Interviewer: The target is a peptidyl-prolyl cis-trans isomerase from Gammaproteobacteria: MIRFETSHGAFVVELFPKEAPITVENFQRYVDDGHFDGTIFHRIVPGFVIQGGGFTADFVNKRTRAPISNEAQNGLKNLRGTLSMARTSDINSATSQFFVNLADNAFLDHGPRDFGYAVFGRSPYGC

The starting nanobody, numbered sequentially, is: EVQLVESGGGVVQPGGSLRLSCVASRISLAFNMMAWYRQTPGNQRDWLATISEIGIRYYADSVKGRFTVSRDNAKNTVYLQMNSLRPEDTALYYCRDLDYDYWGQGTLVTVSS

In silico complex, binder last:
Amino acid sequence: MIRFETSHGAFVVELFPKEAPITVENFQRYVDDGHFDGTIFHRIVPGFVIQGGGFTADFVNKRTRAPISNEAQNGLKNLRGTLSMARTSDINSATSQFFVNLADNAFLDHGPRDFGYAVFGRSPYGC
Amino acid sequence: EVQLVESGGGVVQPGGSLRLSCVASRISLAFNMMAWYRQTPGNQRDWLATISEIGIRYYADSVKGRFTVSRDNAKNTVYLQMNSLRPEDTALYYCRDLDYDYWGQGTLVTVSS
């Protein structure tokens, strides 16, 4: 369980280390380093996602560690309330940015048309 | 391959206006956050403005009220309207796709009397 304090309140994240061990380890290291301090949810798309973890309010990138392998094949689905890693068009490019699914976004799941986006957590208590 | 191409730079007197364009190829801008940065020699790139895929706009304090970012998804283009230009606005101006981290090559703006 990780608590995020935002300007609009706190929310709690449950992580899935069994299904996404590489992703959870990476995320936990950023949390432990204080990386997310000063970052914003810079991308907000109602009915789809909110995304953050990479930019400060002046749209400056925070320095990241090396990217991680994409664990989208882990069987978890991009359902409403889940957290997934953002990335570029390179499937193995995720670093610190993540998004919260605001709807069931099945087209983000691993499949034949797209390798997909790795789910690694959820907000279990409707914050 | 994805390309972002800026244009519209040039020489203008103080107080003048320019409109920069950023045209994308091989990627639709309709789904991406886009931003403008500028750079003077020897310095880091400074953020100026961001526009989301749904039209939410953000501005750096140094340009708020003078610069306006906009998008035309039918033309796959993002614009930066620059008014009340000052000599300190002289720089190389870049557009950036914030989601996939693509950058253009830049367009030069020179503000001089």

Where do they meet?

Designer: The nanobody covers the target's strand residues His42, Arg43 and Val45, and loop residues including Pro46, Phe55, Phe59, Asn61 and Thr88. Every structure, gain, loss and tie here is a computational estimate, not a measurement.

Interviewer: Would you expect G55L, in CDR2, to bind less well than the starting design?

Designer: No, I'd expect better binding, and it becomes the incumbent. Neither glycine nor leucine touches the target steadily, so contacts don't explain the gain.

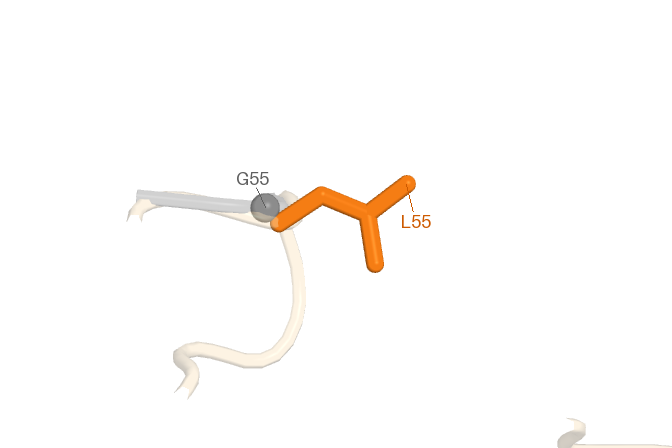
G55L, with no target residue near enough to draw; close-ups show old side chains gray, new ones orange and target residues blue. Dashes in these pictures mark polar contacts in a single prediction; the text counts only contacts that most of the models share.

Interviewer: Is the CDR3 mutant R96Y predicted to be a poorer binder than the incumbent?

Designer: No, it's predicted to be about equivalent. Both residues pack against the target's Phe55 and hydrogen-bond to Asn61, so the charge seems dispensable. Arg96 stays.

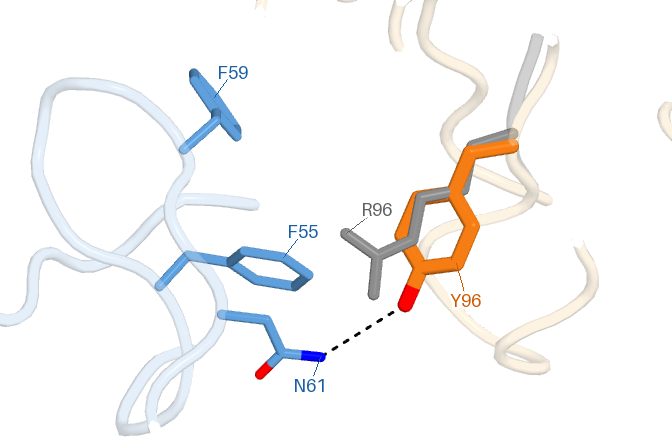
R96Y beside the target's Phe55, Phe59 and Asn61.

Interviewer: True or false: E53G with D99N would favor binding.

Designer: False; predicted binding falls sharply, leaving no reliable pose. The incumbent's Glu53 forms a salt bridge with the target's Arg43, which its Asp99 grazes. Removing both negative charges there may be costly, but their effects aren't separated.

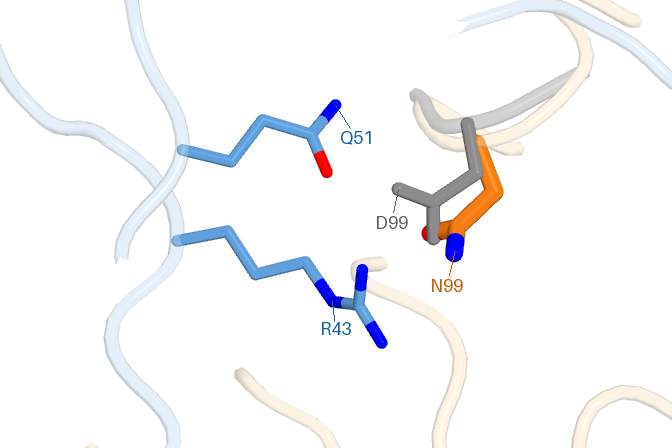
D99N overlaid on the earlier pose, near the target's Arg43 and Gln51.

Interviewer: Is weaker binding predicted for L98W with Y100H?

Designer: Yes, it's predicted to be much weaker, and the model can't place it confidently. In CDR3, Leu98 rests against the target's Phe55 and Phe59, and Tyr100 against Thr88 and Ser89. Tryptophan may crowd the phenylalanines, though either mutation could be responsible.

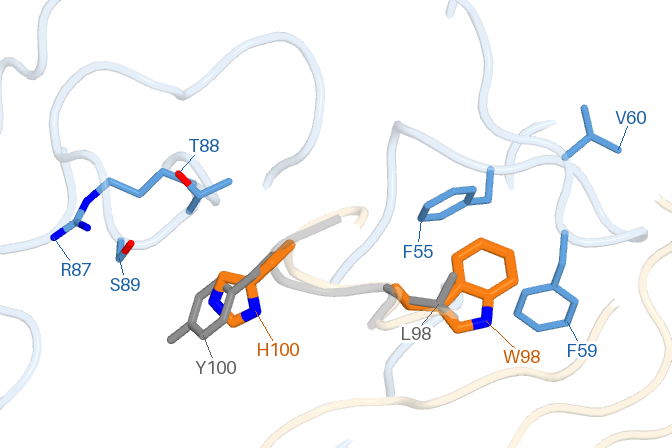
L98W and Y100H near the target's Phe55, Phe59, Thr88 and Ser89.

Interviewer: Is I56G modelled as a poorer binder?

Designer: Far poorer, by prediction, with no dependable pose. The binder's Ile56 only brushes the target's Ile44, so I suspect glycine loosens CDR2 itself.

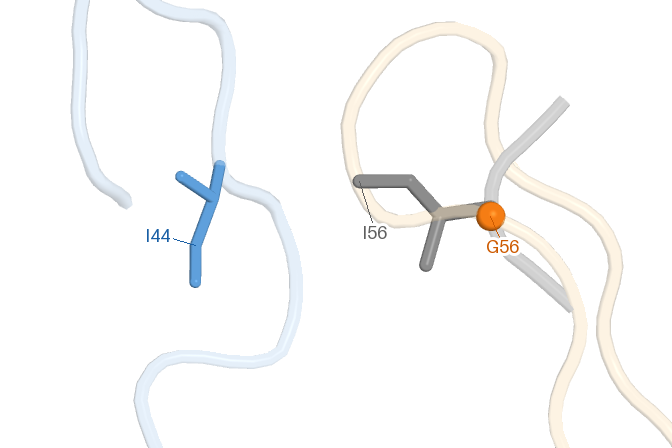
I56G overlaid on the earlier pose, beside the target's Ile44.

Interviewer: True or false: its neighbor I54V would help binding.

Designer: False; predicted binding is essentially unchanged. Isoleucine skims the target's Ile44 and Pro46, while valine skims Ile44 and Val45. Either branched side chain seems to suit this nonpolar edge. Ile54 remains.

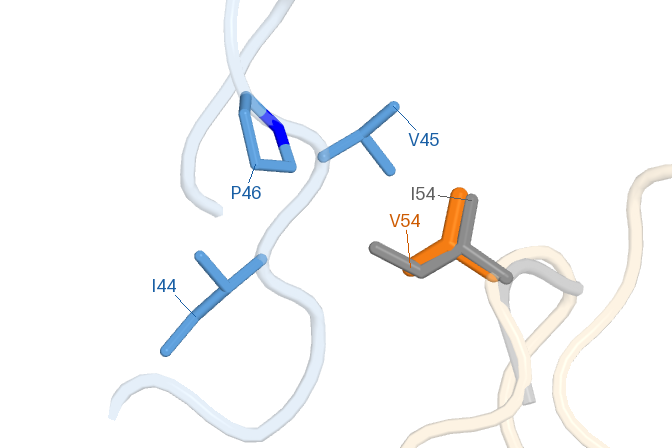
I54V near the target's Ile44, Val45 and Pro46.

Interviewer: Would you expect Y100P to bind less well?

Designer: Yes, weaker binding is expected. Proline gives up tyrosine's packing on the target's Thr88 and Ser89, and the binder's Arg96 loses its packing on Phe55. The constrained backbone may disturb CDR3 more widely.

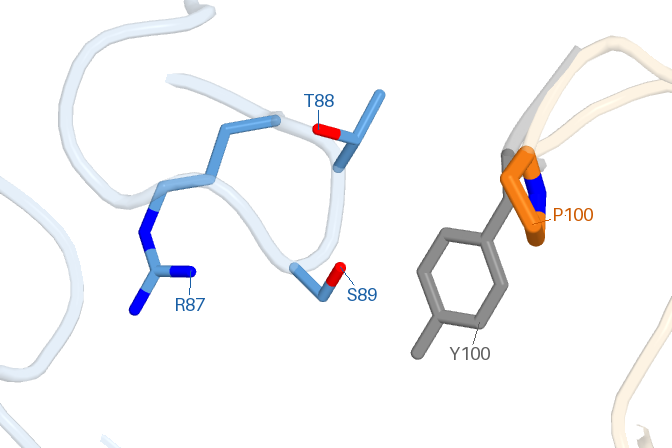
Y100P beside the target's Arg87, Thr88 and Ser89.

Interviewer: Is D99G predicted to make a poorer binder?

Designer: Much poorer in the prediction, without a trustworthy pose. Asp99 only lightly touches the target's Arg43, Gln51, Arg87 and Thr88, yet this mutation alone suffices. Its charge near two arginines may matter, or glycine may leave CDR3 too flexible.

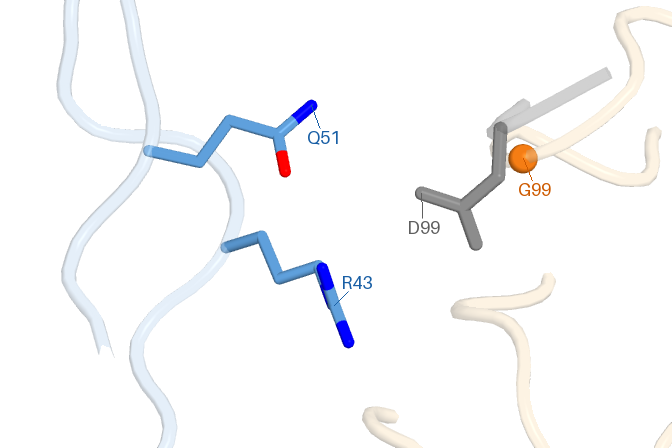
D99G near the target's Arg43 and Gln51.

Interviewer: True or false: T50S, in CDR2, would favor binding.

Designer: False; it's predicted to weaken it. Both residues contact the target's Phe59, but serine lacks threonine's methyl group and presumably offers the ring less nonpolar surface.

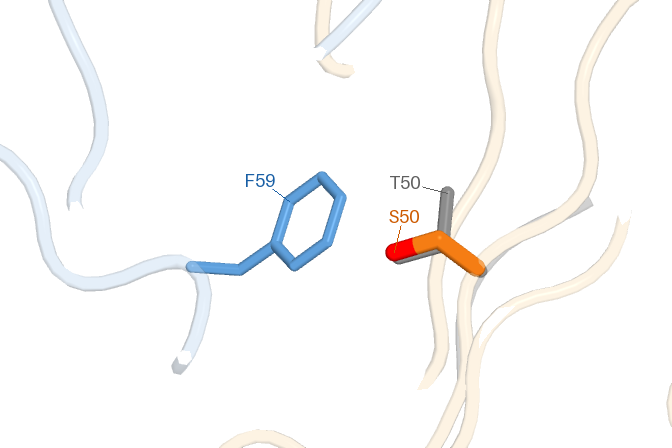
T50S against the target's Phe59.

Interviewer: Is weaker binding expected from T50V with Y100Q?

Designer: No, stronger binding is predicted, and this becomes the incumbent. Val50 keeps the contact with the target's Phe59, with a methyl replacing the hydroxyl. Gln100 still packs on the target's Thr88 and adds a hydrogen bond to Ser89's backbone. Both are plausible benefits, but neither is isolated.

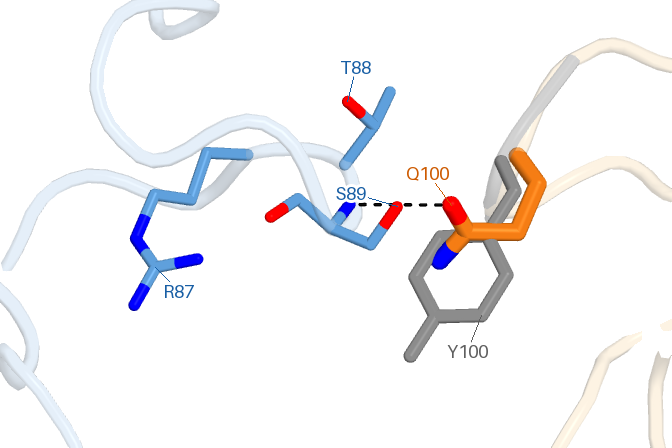
Y100Q beside the target's Arg87, Thr88 and Ser89.

Interviewer: Is I54Y with L98W predicted to be a poorer binder than that?

Designer: Yes, far poorer as modelled, and its placement is uncertain. The incumbent's Ile54 lies against the target's Val45 and Pro46, and its Leu98 against Phe55 and Phe59. Large rings could overfill either spot.

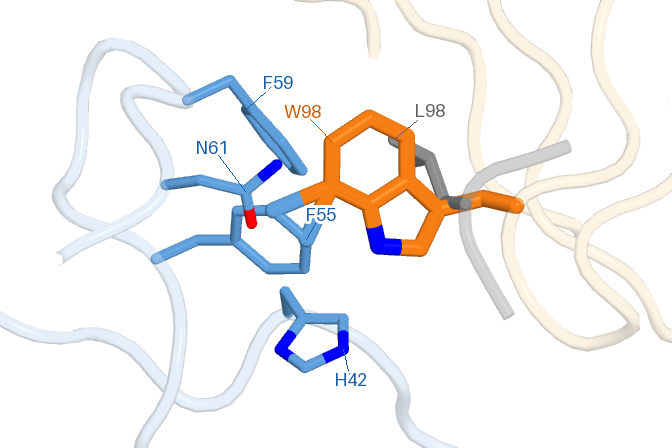
L98W among the target's His42, Phe55, Phe59 and Asn61.

Interviewer: True or false: I56W with Q100H would improve binding.

Designer: False; a large loss is predicted. Trp56 packs on the target's Ile44 and Pro46, more contact than isoleucine makes. His100 keeps the target's Thr88 but loses the hydrogen bond to Ser89. Extra packing guarantees nothing, though I can't apportion the loss.

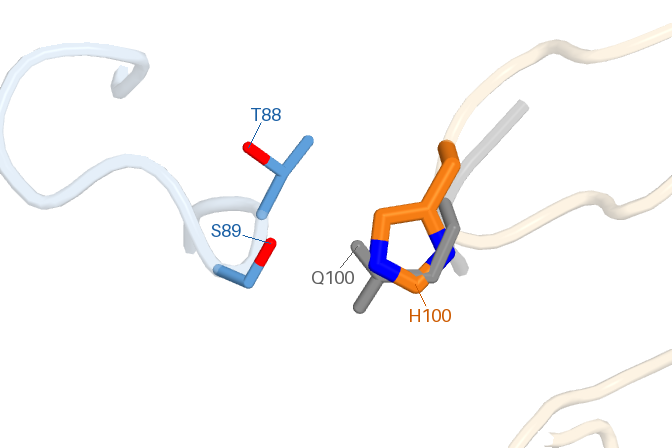
Q100H beside the target's Thr88 and Ser89.

Interviewer: Would you expect M33E, in CDR1, to bind less well?

Designer: Yes, I'd expect a decline. Glutamate packs against the target's Arg43 as methionine does, but gains no salt bridge. It may pay for burying a charge where a nonpolar chain fits.

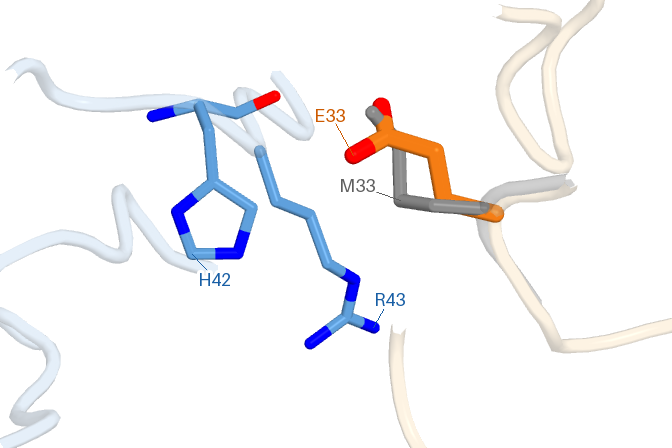
M33E next to the target's His42 and Arg43.

Interviewer: Is I54E with R96W modelled as a poorer binder?

Designer: Yes, the prediction is much poorer, with no credible pose. Glutamate brings charge to the target's nonpolar Val45 and Pro46, while tryptophan may not reproduce Arg96's fit against the target's Phe55 and Asn61. Either could hurt.

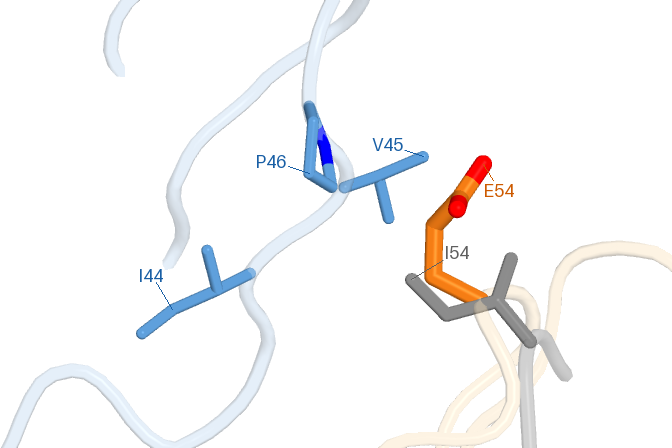
I54E near the target's Ile44, Val45 and Pro46.

Interviewer: True or false: N32L with E53D would favor binding.

Designer: False; computed binding drops steeply. The shorter Asp53 keeps the salt bridge to the target's Arg43 but loses glutamate's packing there. CDR1 position 32 makes no lasting contact either way, though it could affect loop shape. Keeping the bridge evidently isn't enough.

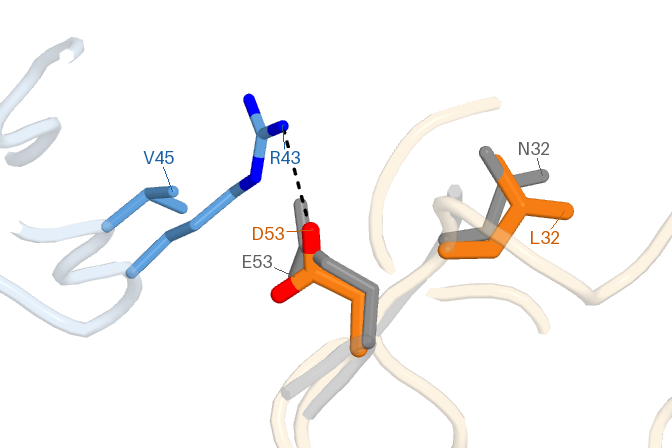
E53D and N32L, with the target's Arg43 and Val45.

Interviewer: Is weaker binding predicted for F31G with Q100Y?

Designer: Yes, it's expected to be far weaker, and no pose is convincing. The binder's Phe31 just grazes the target's Arg43, and Gln100 hydrogen-bonds to Ser89. Earlier designs accommodate Tyr100, so I suspect glycine unsettles CDR1, but that isn't isolated.

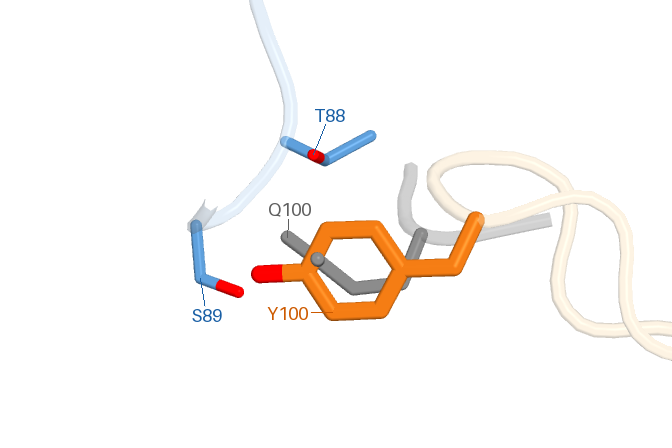
Q100Y beside the target's Thr88 and Ser89.

Interviewer: Is the CDR2 mutant Y58R expected to be a poorer binder?

Designer: No, it's predicted to be better, and becomes the incumbent. Tyrosine packs on the target's Phe59, whereas arginine only brushes Ile40 and Ile44. Those contacts don't account for the improvement.

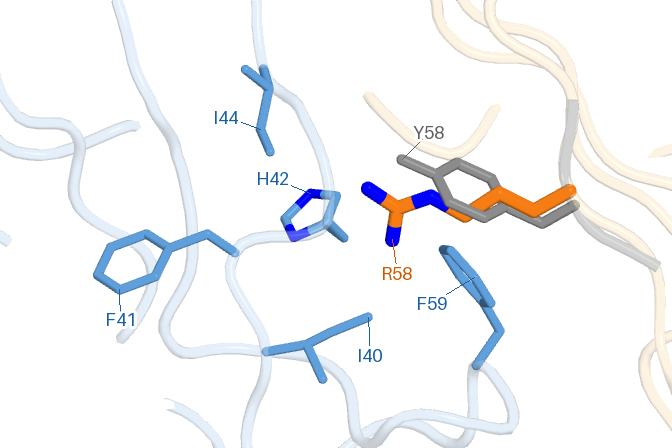
Y58R near the target's Ile40, Ile44 and Phe59.

Interviewer: True or false: M33W would favor binding.

Designer: False; predicted binding is far worse, with no secure pose. Met33 fits against the target's His42 and Arg43, where a broad, rigid ring probably can't follow its flexible chain.

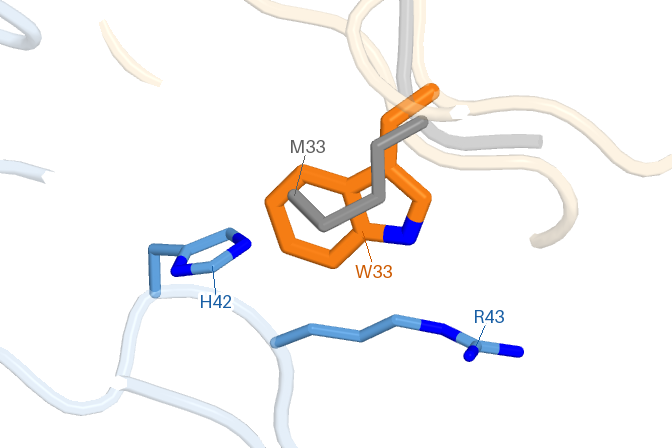
M33W against the target's His42 and Arg43.

Interviewer: Would you expect L98Y to bind less well?

Designer: Yes, much weaker binding is expected, and the pose becomes unreliable. Leucine's place against the target's Phe55 and Phe59 seems too tight for a large aromatic, consistent with both mutants containing L98W.

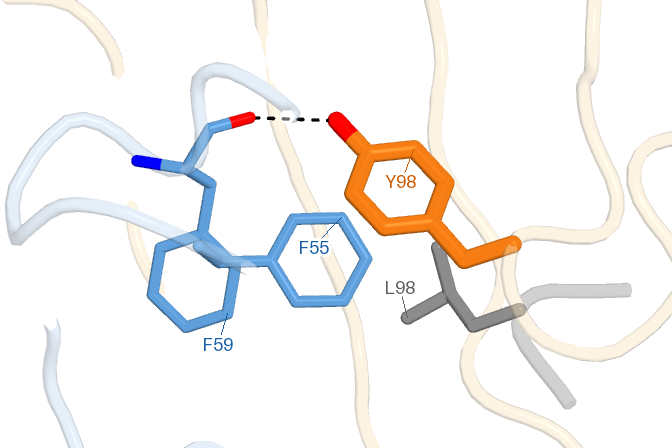
L98Y against the target's Phe55 and Phe59.

Interviewer: Which design comes out best overall?

Designer: The one carrying T50V, G55L, Y58R and Y100Q, with a confidently modelled interface and far better predicted binding than the start: EVQLVESGGGVVQPGGSLRLSCVASRISLAFNMMAWYRQTPGNQRDWLAVISEILIRRYADSVKGRFTVSRDNAKNTVYLQMNSLRPEDTALYYCRDLDQDYWGQGTLVTVSS

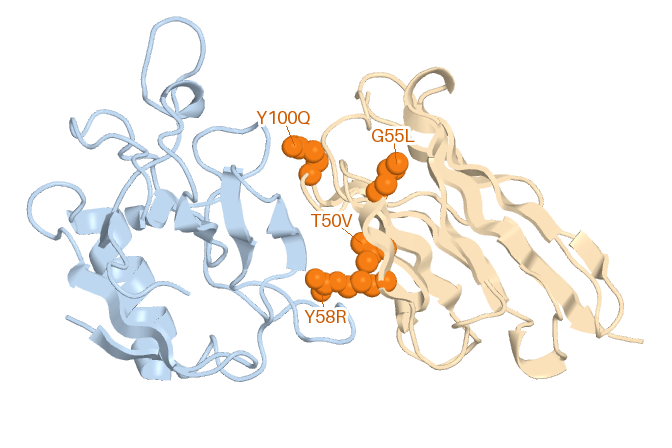
The final complex, target pale blue and binder pale orange, with side chains that differ from the start as orange spheres.

Interviewer: What does this target want from a binder?

Designer: The predictions favor nonpolar cover for the target's Phe59, from Val50, Leu98 and framework Trp47, with framework Tyr37 hydrogen-bonding to its backbone. The target's Arg43 suits Glu53's negative charge and Met33's flexible packing. Binder position 96 takes arginine or tyrosine, reaching the target's Phe55 and Asn61, and position 54 takes isoleucine or valine. Gln100 supplies hydrogen bonds to the target's Ser89, though its gain comes paired with Val50.

They also favor the binder's Leu55 and Arg58, for unclear reasons, and keeping Ile56 and Asp99 despite their light contacts. They disfavor large aromatics at 33 and 98, glutamate at 33, serine at 50, glycine at 56 or 99, and proline at 100.